Mutational analysis of a nanobody designed against a Thermodesulfobacteriota cytotoxin

Target cytotoxin: MDSKRTKAFKSLFNNLPDNIKESARKQYKVFLENQSHPSLRRKQVGSTRNNRFKVYEVTICMGYRATYFRDEDVYVWFWIGTHDSFDKRY

Starting nanobody (both chains are numbered sequentially): QVQLVESGGGLVQAGGSLRLSCAASGRTDSLDVMGWFRQAPGKERESVAAIIKDIDISHYADSVKGRFTISRDNSKNTVYLQMNSLKPEDTAVYYCAAASDFGDWFGGGPAYWGQGTQVTVSS

The predicted pose of the binder on its target:
């Protein structure tokens, strides 16, 4: 398993409150051990009817989410933030 | 502002190949994602291929994976789409597009678009 973080993800992460950064690090360790762990609440997020992007969200903590897409064994993390801003975006 | 100029469209037989190019000019330093959408008659515009420049990772629609390759010129703001093993269902207008990040590409859509170039694949 290989993970990459986009420039946008790194910027969003750096602007998080410290306690949220800690929650994100803990959830990433959980993700590395078991991508199906219930605390992740992993789900595929929306797409257009005819050409779906397979994008996944995971829960960081109450109110916070992160998103990735997968290319074979590479996980590309491209967004992290509040669930309210996530819902308005998708 | 950013301008995107496509080239390379045309008519080709099924099984053939085409190479699309897109040159970006203007203030491109904040654009991390470039690639192509396409729109066939009566269908919604769909993402085909994108490259995330800062990590050099590409994303492809399932329908083109293994047949199309996106690449870029390191010294220029130019991206290429090599389209091999073309099928009639690949017939569409292909649009170059650019976004500040992949979240915009996937979500609300790219901020910048080219004029589109027609690709027609005949039997």
């Amino acid at each position: 398993m290989d993970s990459k973080r986009t420039k946008a993800f790194k910027s969003l992460f750096n602007n998080l409150p410290d306690n949220i950064k800690e929650s994100a690090r803990k959830q990433y360790k959980v993700f590395l051990e078991n991508q199906s762990h219930p605390s992740l609440r992993r789900k595929q997020v929306g797409s257009t009817r005819n050409n779906r992007f397979k994008v996944y969200e995971v829960t960081i903590c109450m109110g916070y989410r992160a998103t990735y897409f997968r290319d074979e064994d590479v996980y590309v993390w491209f967004w992290i933030g509040t669930h309210d801003s996530f819902d308005k975006r998708y | 502002q950013v301008q995107l100029v496509e080239s390379g469209g045309g008519l080709v037989q099924a099984g053939g190949s085409l190479r699309l190019s897109c040159a970006a000019s203007g203030r491109t330093d904040s654009l991390d994602v470039m690639g192509w959408f396409r729109q066939a008659p009566g269908k919604e515009r769909e993402s085909v291929a994108a490259i995330i420049k800062d990590i050099d990772i590409s994303h492809y629609a399932d329908s083109v994976k293994g047949r199309f390759t996106i690449s870029r010129d390191n010294s220029k703001n130019t991206v290429y789409l090599q389209m091999n093993s073309l099928k009639p269902e690949d017939t569409a207008v292909y649009y170059c597009a650019a976004a500040s990040d992949f979240g915009d590409w996937f979500g609300g859509g790219p901020a910048y678009w080219g004029q589109g170039t027609q690709v027609t694949v005949s039997s």

All structures and outcomes reported here were predicted by a model, and none was measured experimentally.

1. The S58H/G103V/W105F/G107I variant looked, in the prediction, like a much worse binder than the starting design, which remained the current lead. In the binder's CDR3, V103 gained packing against target F78 and Y90, but F105 lost the tryptophan's contact with target F53. I107 only grazed target T48, and H58 in CDR2 stayed peripheral. Binder I52, I57 and F106 also lost contacts, suggesting a general loosening.

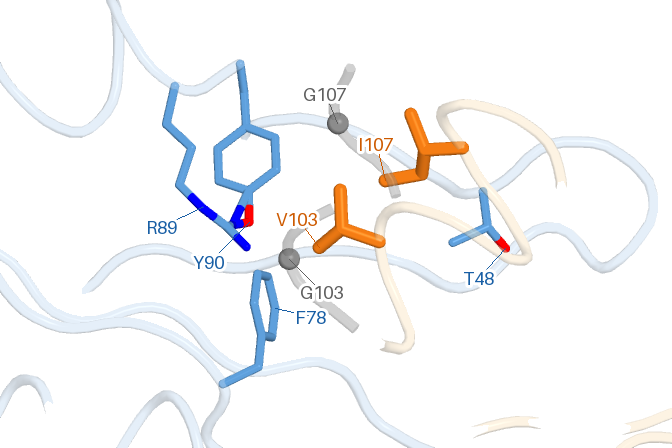
G103V and G107I near target T48, F78, R89 and Y90, with old side chains gray, new ones orange and target residues blue. Only one of the repeated predictions is pictured each time, with dashes for its possible hydrogen bonds; the text counts only contacts that most of the models share.

2. Carrying I52V, I57V, D101E and G103R, the binder was predicted to attach far less firmly. In CDR2, the shorter V52 lost target T6, although V57 added target V76. E101 kept its charge but lost the salt bridge to target R89, and R103 placed a positive charge beside that same arginine. Replacing attraction with repulsion probably outweighed the new packing of R103 on target F78 and W79.

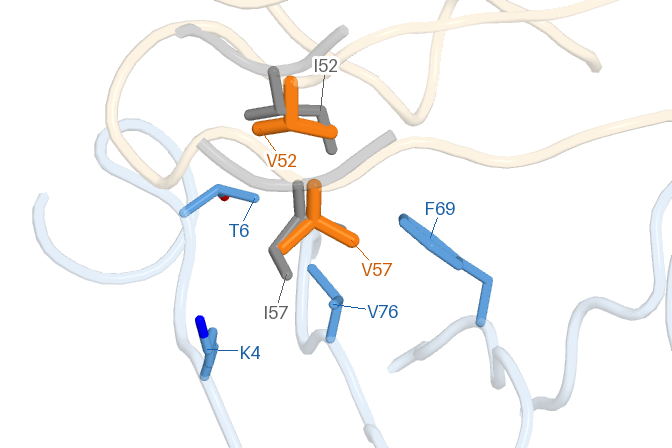
I57V and I52V with target K4, T6, F69 and V76.

3. With S58F, F102D, G103A and F106A, the modelled complex appeared far less stable than that of the current lead. No reliable binding arrangement emerged. Binder F102 had covered target F69 and F78, and binder F106 had covered target V45, F53, V55 and Y90. Exchanging these rings for a carboxylate and a methyl group plausibly removed much of the hydrophobic interface.

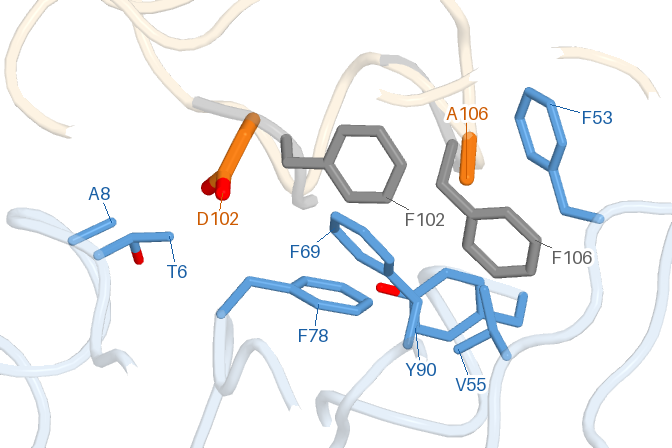
F102D and F106A laid onto the earlier pose, with target F53, V55, F69, F78 and Y90.

4. The combination D101S/D104S/G108K was a large predicted loss for binding, and its position on the target was uncertain. Both CDR3 aspartates had formed salt bridges with target R89, which neutral serines cannot do. The lysine also introduced a positive charge at a position bordering R89, so the loop had probably become poorly matched to this basic site.

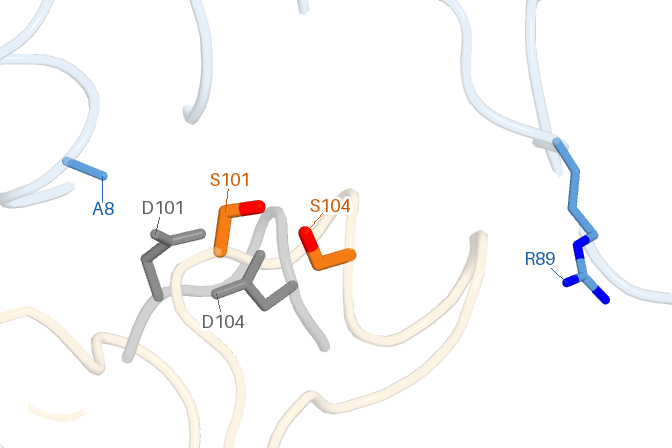
D101S and D104S with target A8 and R89.

5. The I52L/S58T/H59Y/G107F variant looked like a better binder in the model and became the current lead. The binder shifted on the target. Where glycine had offered no side chain, F107 packed against target S47, V55 and Y90. Y59 kept target F53 and exchanged F69 for T48, N50 and R52, while T58 made a backbone hydrogen bond to target R52. L52 retained target F69 but lost T6. Added aromatic packing may have helped, although no mutation was tested alone.

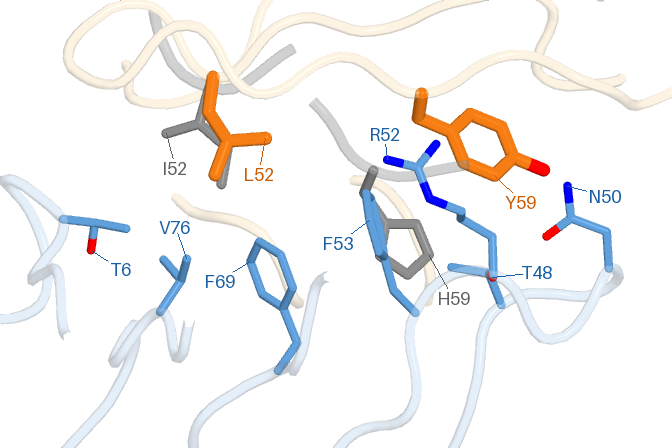
H59Y and I52L with target T6, T48, N50, R52, F53 and F69.

6. With D29S, I55V and G103A, the binder was expected to attach more firmly, and all three mutations were carried forward. The methyl group of A103 packed against target F78, W79 and Y90, a cluster that glycine had hardly reached, and it plausibly filled a small hydrophobic gap. V55 kept target K4 and traded V76 for T6. In CDR1, S29 lost a backbone hydrogen bond to target K7. The pose moved again, and framework E46 gained a salt bridge to target R52.

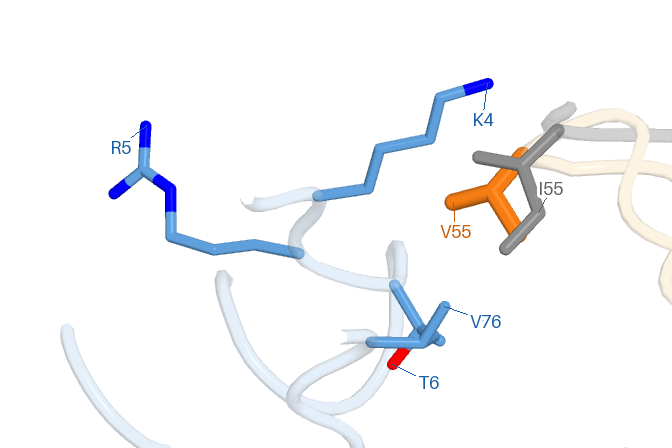
I55V with target K4, R5, T6 and V76.

7. Carrying D54S, I57A and F106L, the predicted complex appeared more stable, making this variant the current lead. Each smaller side chain touched less of the target. S54 kept only a hydrogen bond to the backbone of target K7, A57 only its packing on V76, and L106 only its packing on F53. The binder resettled, however, with T58 gaining a hydrogen bond to target D71 and framework D62 packing against target K54. Reduced bulk may have allowed a better overall fit.

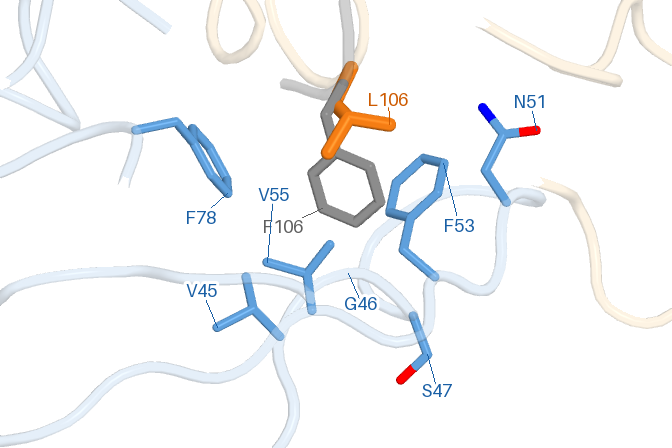
F106L with target V45, G46, S47, F53 and V55.

8. Together, L52E, Y59F, F102Y and F107D amounted to a large loss in predicted binding. The model could not place this variant with confidence. In the current lead, binder L52 lay on target F69, and binder F107 lay among target V45, F78, F86 and Y90. Carboxylates at these nonpolar sites would probably be costly to bury. The effects of removing a hydroxyl at position 59 and adding one at 102 could not be separated.

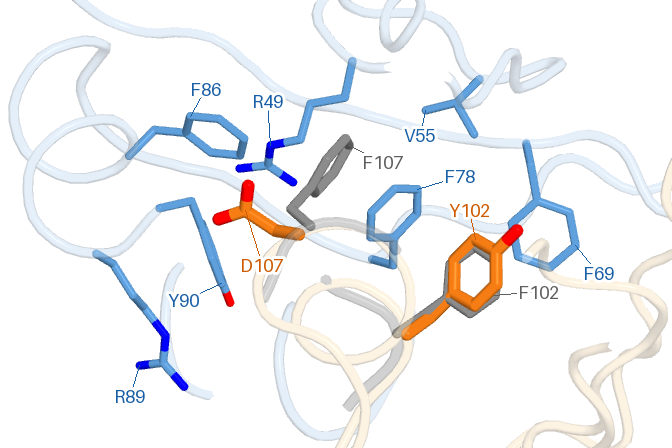
F107D and F102Y laid onto the earlier pose, with target F69, F78, F86 and Y90.

9. The Y59R/A103V/F107G variant was predicted to be a much worse binder than the current lead and had no dependable pose. Glycine removed the ring at binder position 107 from its aromatic surroundings, and arginine replaced the tyrosine resting on target F69. The branched valine may also have crowded target F78, W79 and Y90, where alanine had fitted.

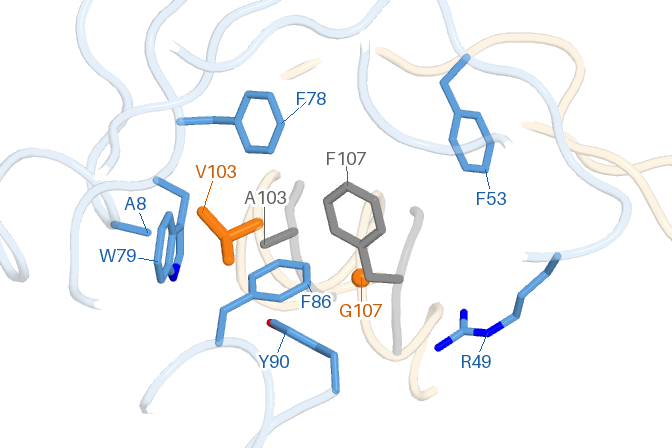
F107G and A103V laid onto the earlier pose, with target F78, W79, F86 and Y90.

10. Carrying Y59V, F102V, A103G and L106Y, the binder was computed to attach far less firmly. V59 and V102 still touched target F69, and Y106 extended from target F53 to T48, N51 and F69. However, G103 largely withdrew from the aromatic cluster, and the shifted pose cost binder T58 a hydrogen bond to target D71. The valines probably offered less packing surface than the rings they replaced.

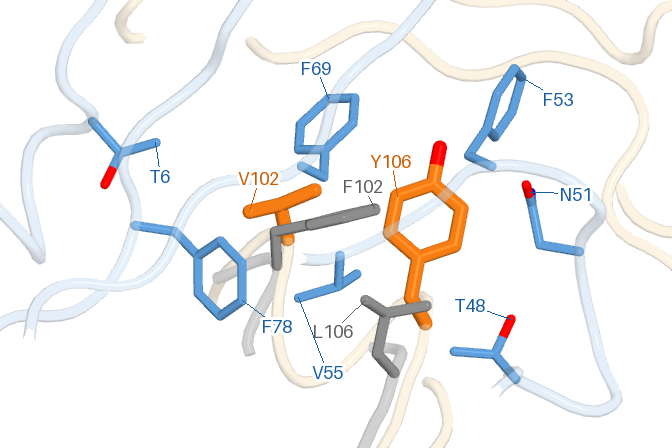
L106Y and F102V with target T48, N51, F53, F69 and F78.

11. With L52E, T58R and F107I, the modelled complex appeared much less stable. E52 left target F69 for T6 and the K7 backbone, while binder S54 and V55 lost their hydrogen bonds to target K7 and K4. R58 lost the threonine's hydrogen bonds to target D71 and formed no salt bridge in return. I107 kept target F78, F86 and Y90 but missed V45. Disrupted hydrogen bonding along CDR2 was a likely contributor.

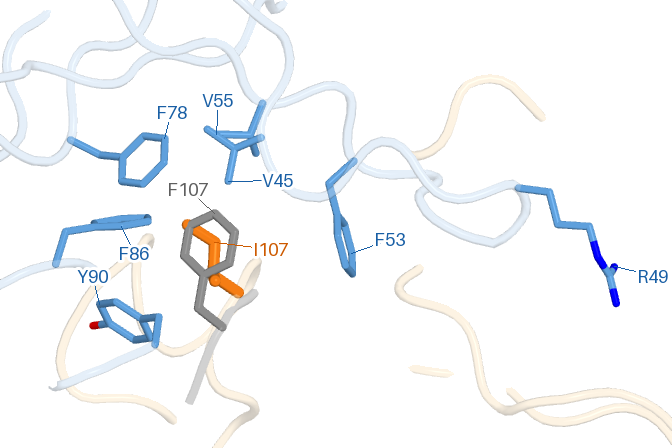
F107I with target V45, F78, F86 and Y90.

12. D56S, D101Y and A103K together were a large predicted loss for binding. S56 remained marginal to target K4, and Y101 packed on target A8 as aspartate had. K103 reached target F86 but lost F78 and brought its positive charge close to R89, as arginine had in variant 2. Binder D104 also lost a hydrogen bond to target Y90. Repulsion, together with two fewer acidic residues facing a basic target, may explain the result.

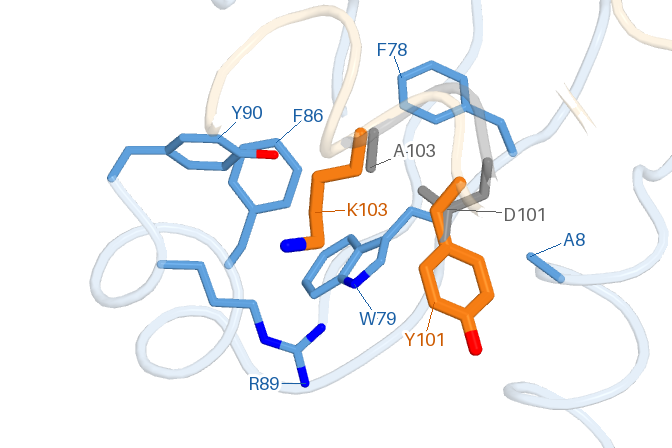
A103K and D101Y with target A8, F78, W79, F86, R89 and Y90.

13. The Y59H/A103G/L106Y/G109R variant looked, by prediction, like a far worse binder than the current lead. H59 gained a hydrogen bond to the backbone of target K54, and Y106 bonded to the backbone of target V45 and F53. R109 made no lasting contact. These gains apparently did not offset the loss of alanine's packing at position 103 and of the hydrogen bonds between binder D104 and target Y90.

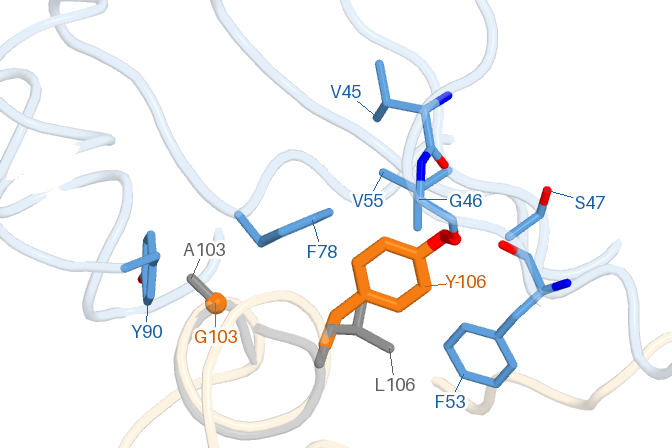
L106Y and A103G with target V45, F53, V55, F78 and Y90.

14. With V55I, Y59H and A103G, the binder was expected to attach less firmly. I55 preserved valine's contacts with target K4 and T6, and H59 still packed on target F69. The clearest change was at G103, which again gave up most of the aromatic packing. Binder D104 lost its hydrogen bonds to target Y90, although D101 gained one, and binder S54 released target K7. This was consistent with alanine helping to seat CDR3.

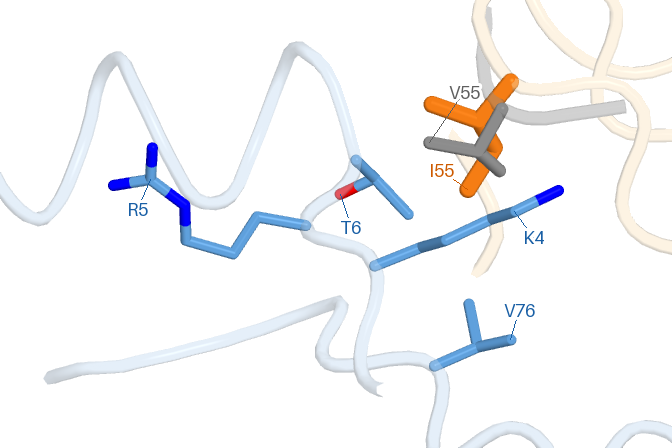
V55I with target K4, R5, T6 and V76.

15. Carrying V55T, Y59R, F102K and D104L, the complex appeared far less stable in the model, which found no convincing arrangement. Leucine could not reproduce the salt bridge to target R89 or the side-chain hydrogen bonding available to D104 beside target Y90. K102 and R59 replaced rings on target F69 with charged groups, and T55 made a packing position more polar. Any of these could have contributed.

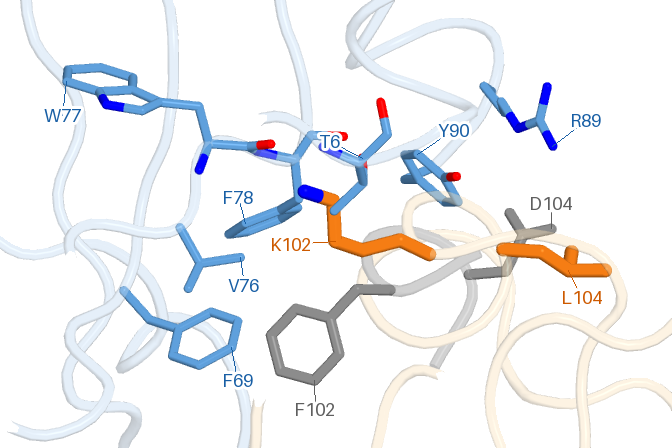
D104L and F102K laid onto the earlier pose, with target F69, F78, R89 and Y90.

16. The set Y59H/F102Y/L106F was a large loss for computed binding and left the pose unresolved. H59 and F106 had both been present in the starting design, which cast suspicion on Y102. Its hydroxyl may have been poorly accommodated against target F69 and F78, as variant 8 also allowed, but this mutation was never isolated.

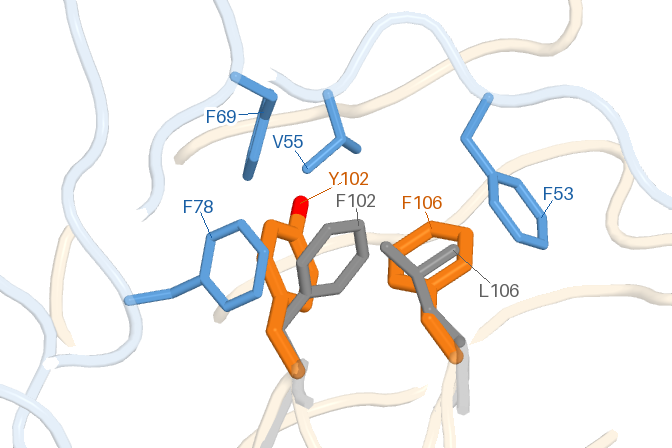
L106F and F102Y laid onto the earlier pose, with target F53, V55, F69 and F78.

17. The A57Q/A103H/L106F/F107Y variant looked like a worse binder in the prediction. Q57 added hydrogen bonds to target K4 and D71, H103 added one to target Y90, and F106 spread from target F53 across V45, G46, S47, N50 and V55. Y107 lost target V45 and F78. That loss may have mattered, but the generally richer contacts did not explain the outcome.

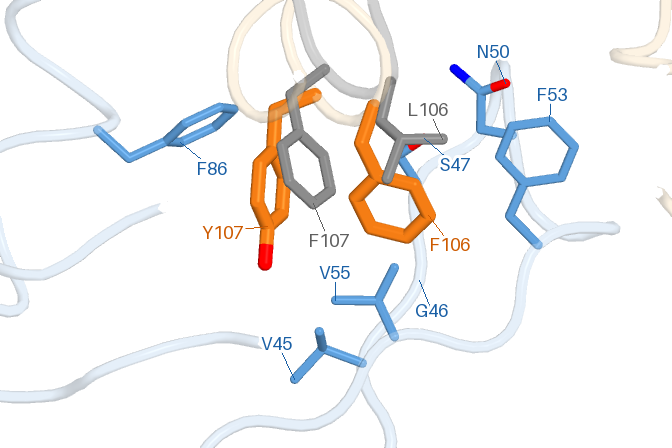
F107Y and L106F with target V45, S47, N50, F53, V55 and F86.

Variant 7 was the best design overall, with a confidently modelled interface and far better predicted binding than the start. It carried D29S, I52L, D54S, I55V, I57A, S58T, H59Y, G103A, F106L and G107F.

Final sequence: QVQLVESGGGLVQAGGSLRLSCAASGRTSSLDVMGWFRQAPGKERESVAAILKSVDATYYADSVKGRFTISRDNSKNTVYLQMNSLKPEDTAVYYCAAASDFADWLFGGPAYWGQGTQVTVSS

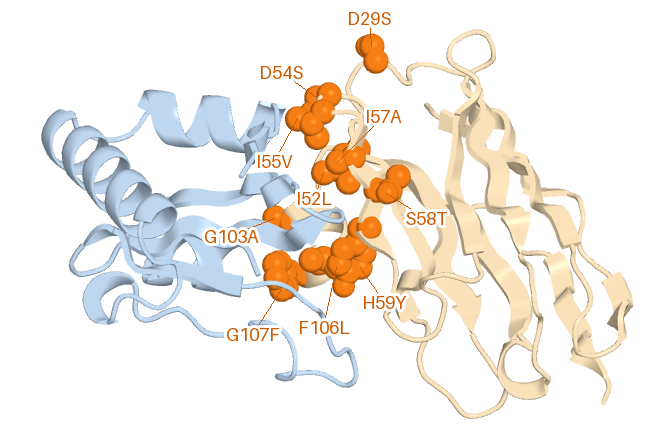
The final complex, with the target pale blue, the binder pale orange and side chains that differ from the start as orange spheres.

The predictions favored a CDR3 that covered the target's aromatic surface, although the grouped mutations left individual contributions uncertain. The preferred binder residues were phenylalanine at 102 against target F69 and F78, alanine at 103 against F78, W79 and Y90, leucine at 106 against F53, and phenylalanine at 107 among V45, F78, F86 and Y90. Aspartate at 104 supplied the polar anchor to target R89 and Y90.

In CDR2, the predictions favored L52 and Y59 on target F69, with compact residues nearby: S54 at the target K7 backbone, V55 at K4 and T6, A57 at V76, and T58 hydrogen-bonded to D71. Framework D62 paired with target K54. They disfavored variants that placed positive charge near target R89, put charged groups on the aromatic surface, or replaced binder F102, A103, D104 or F107. Additional contacts from larger side chains did not reliably improve predicted binding.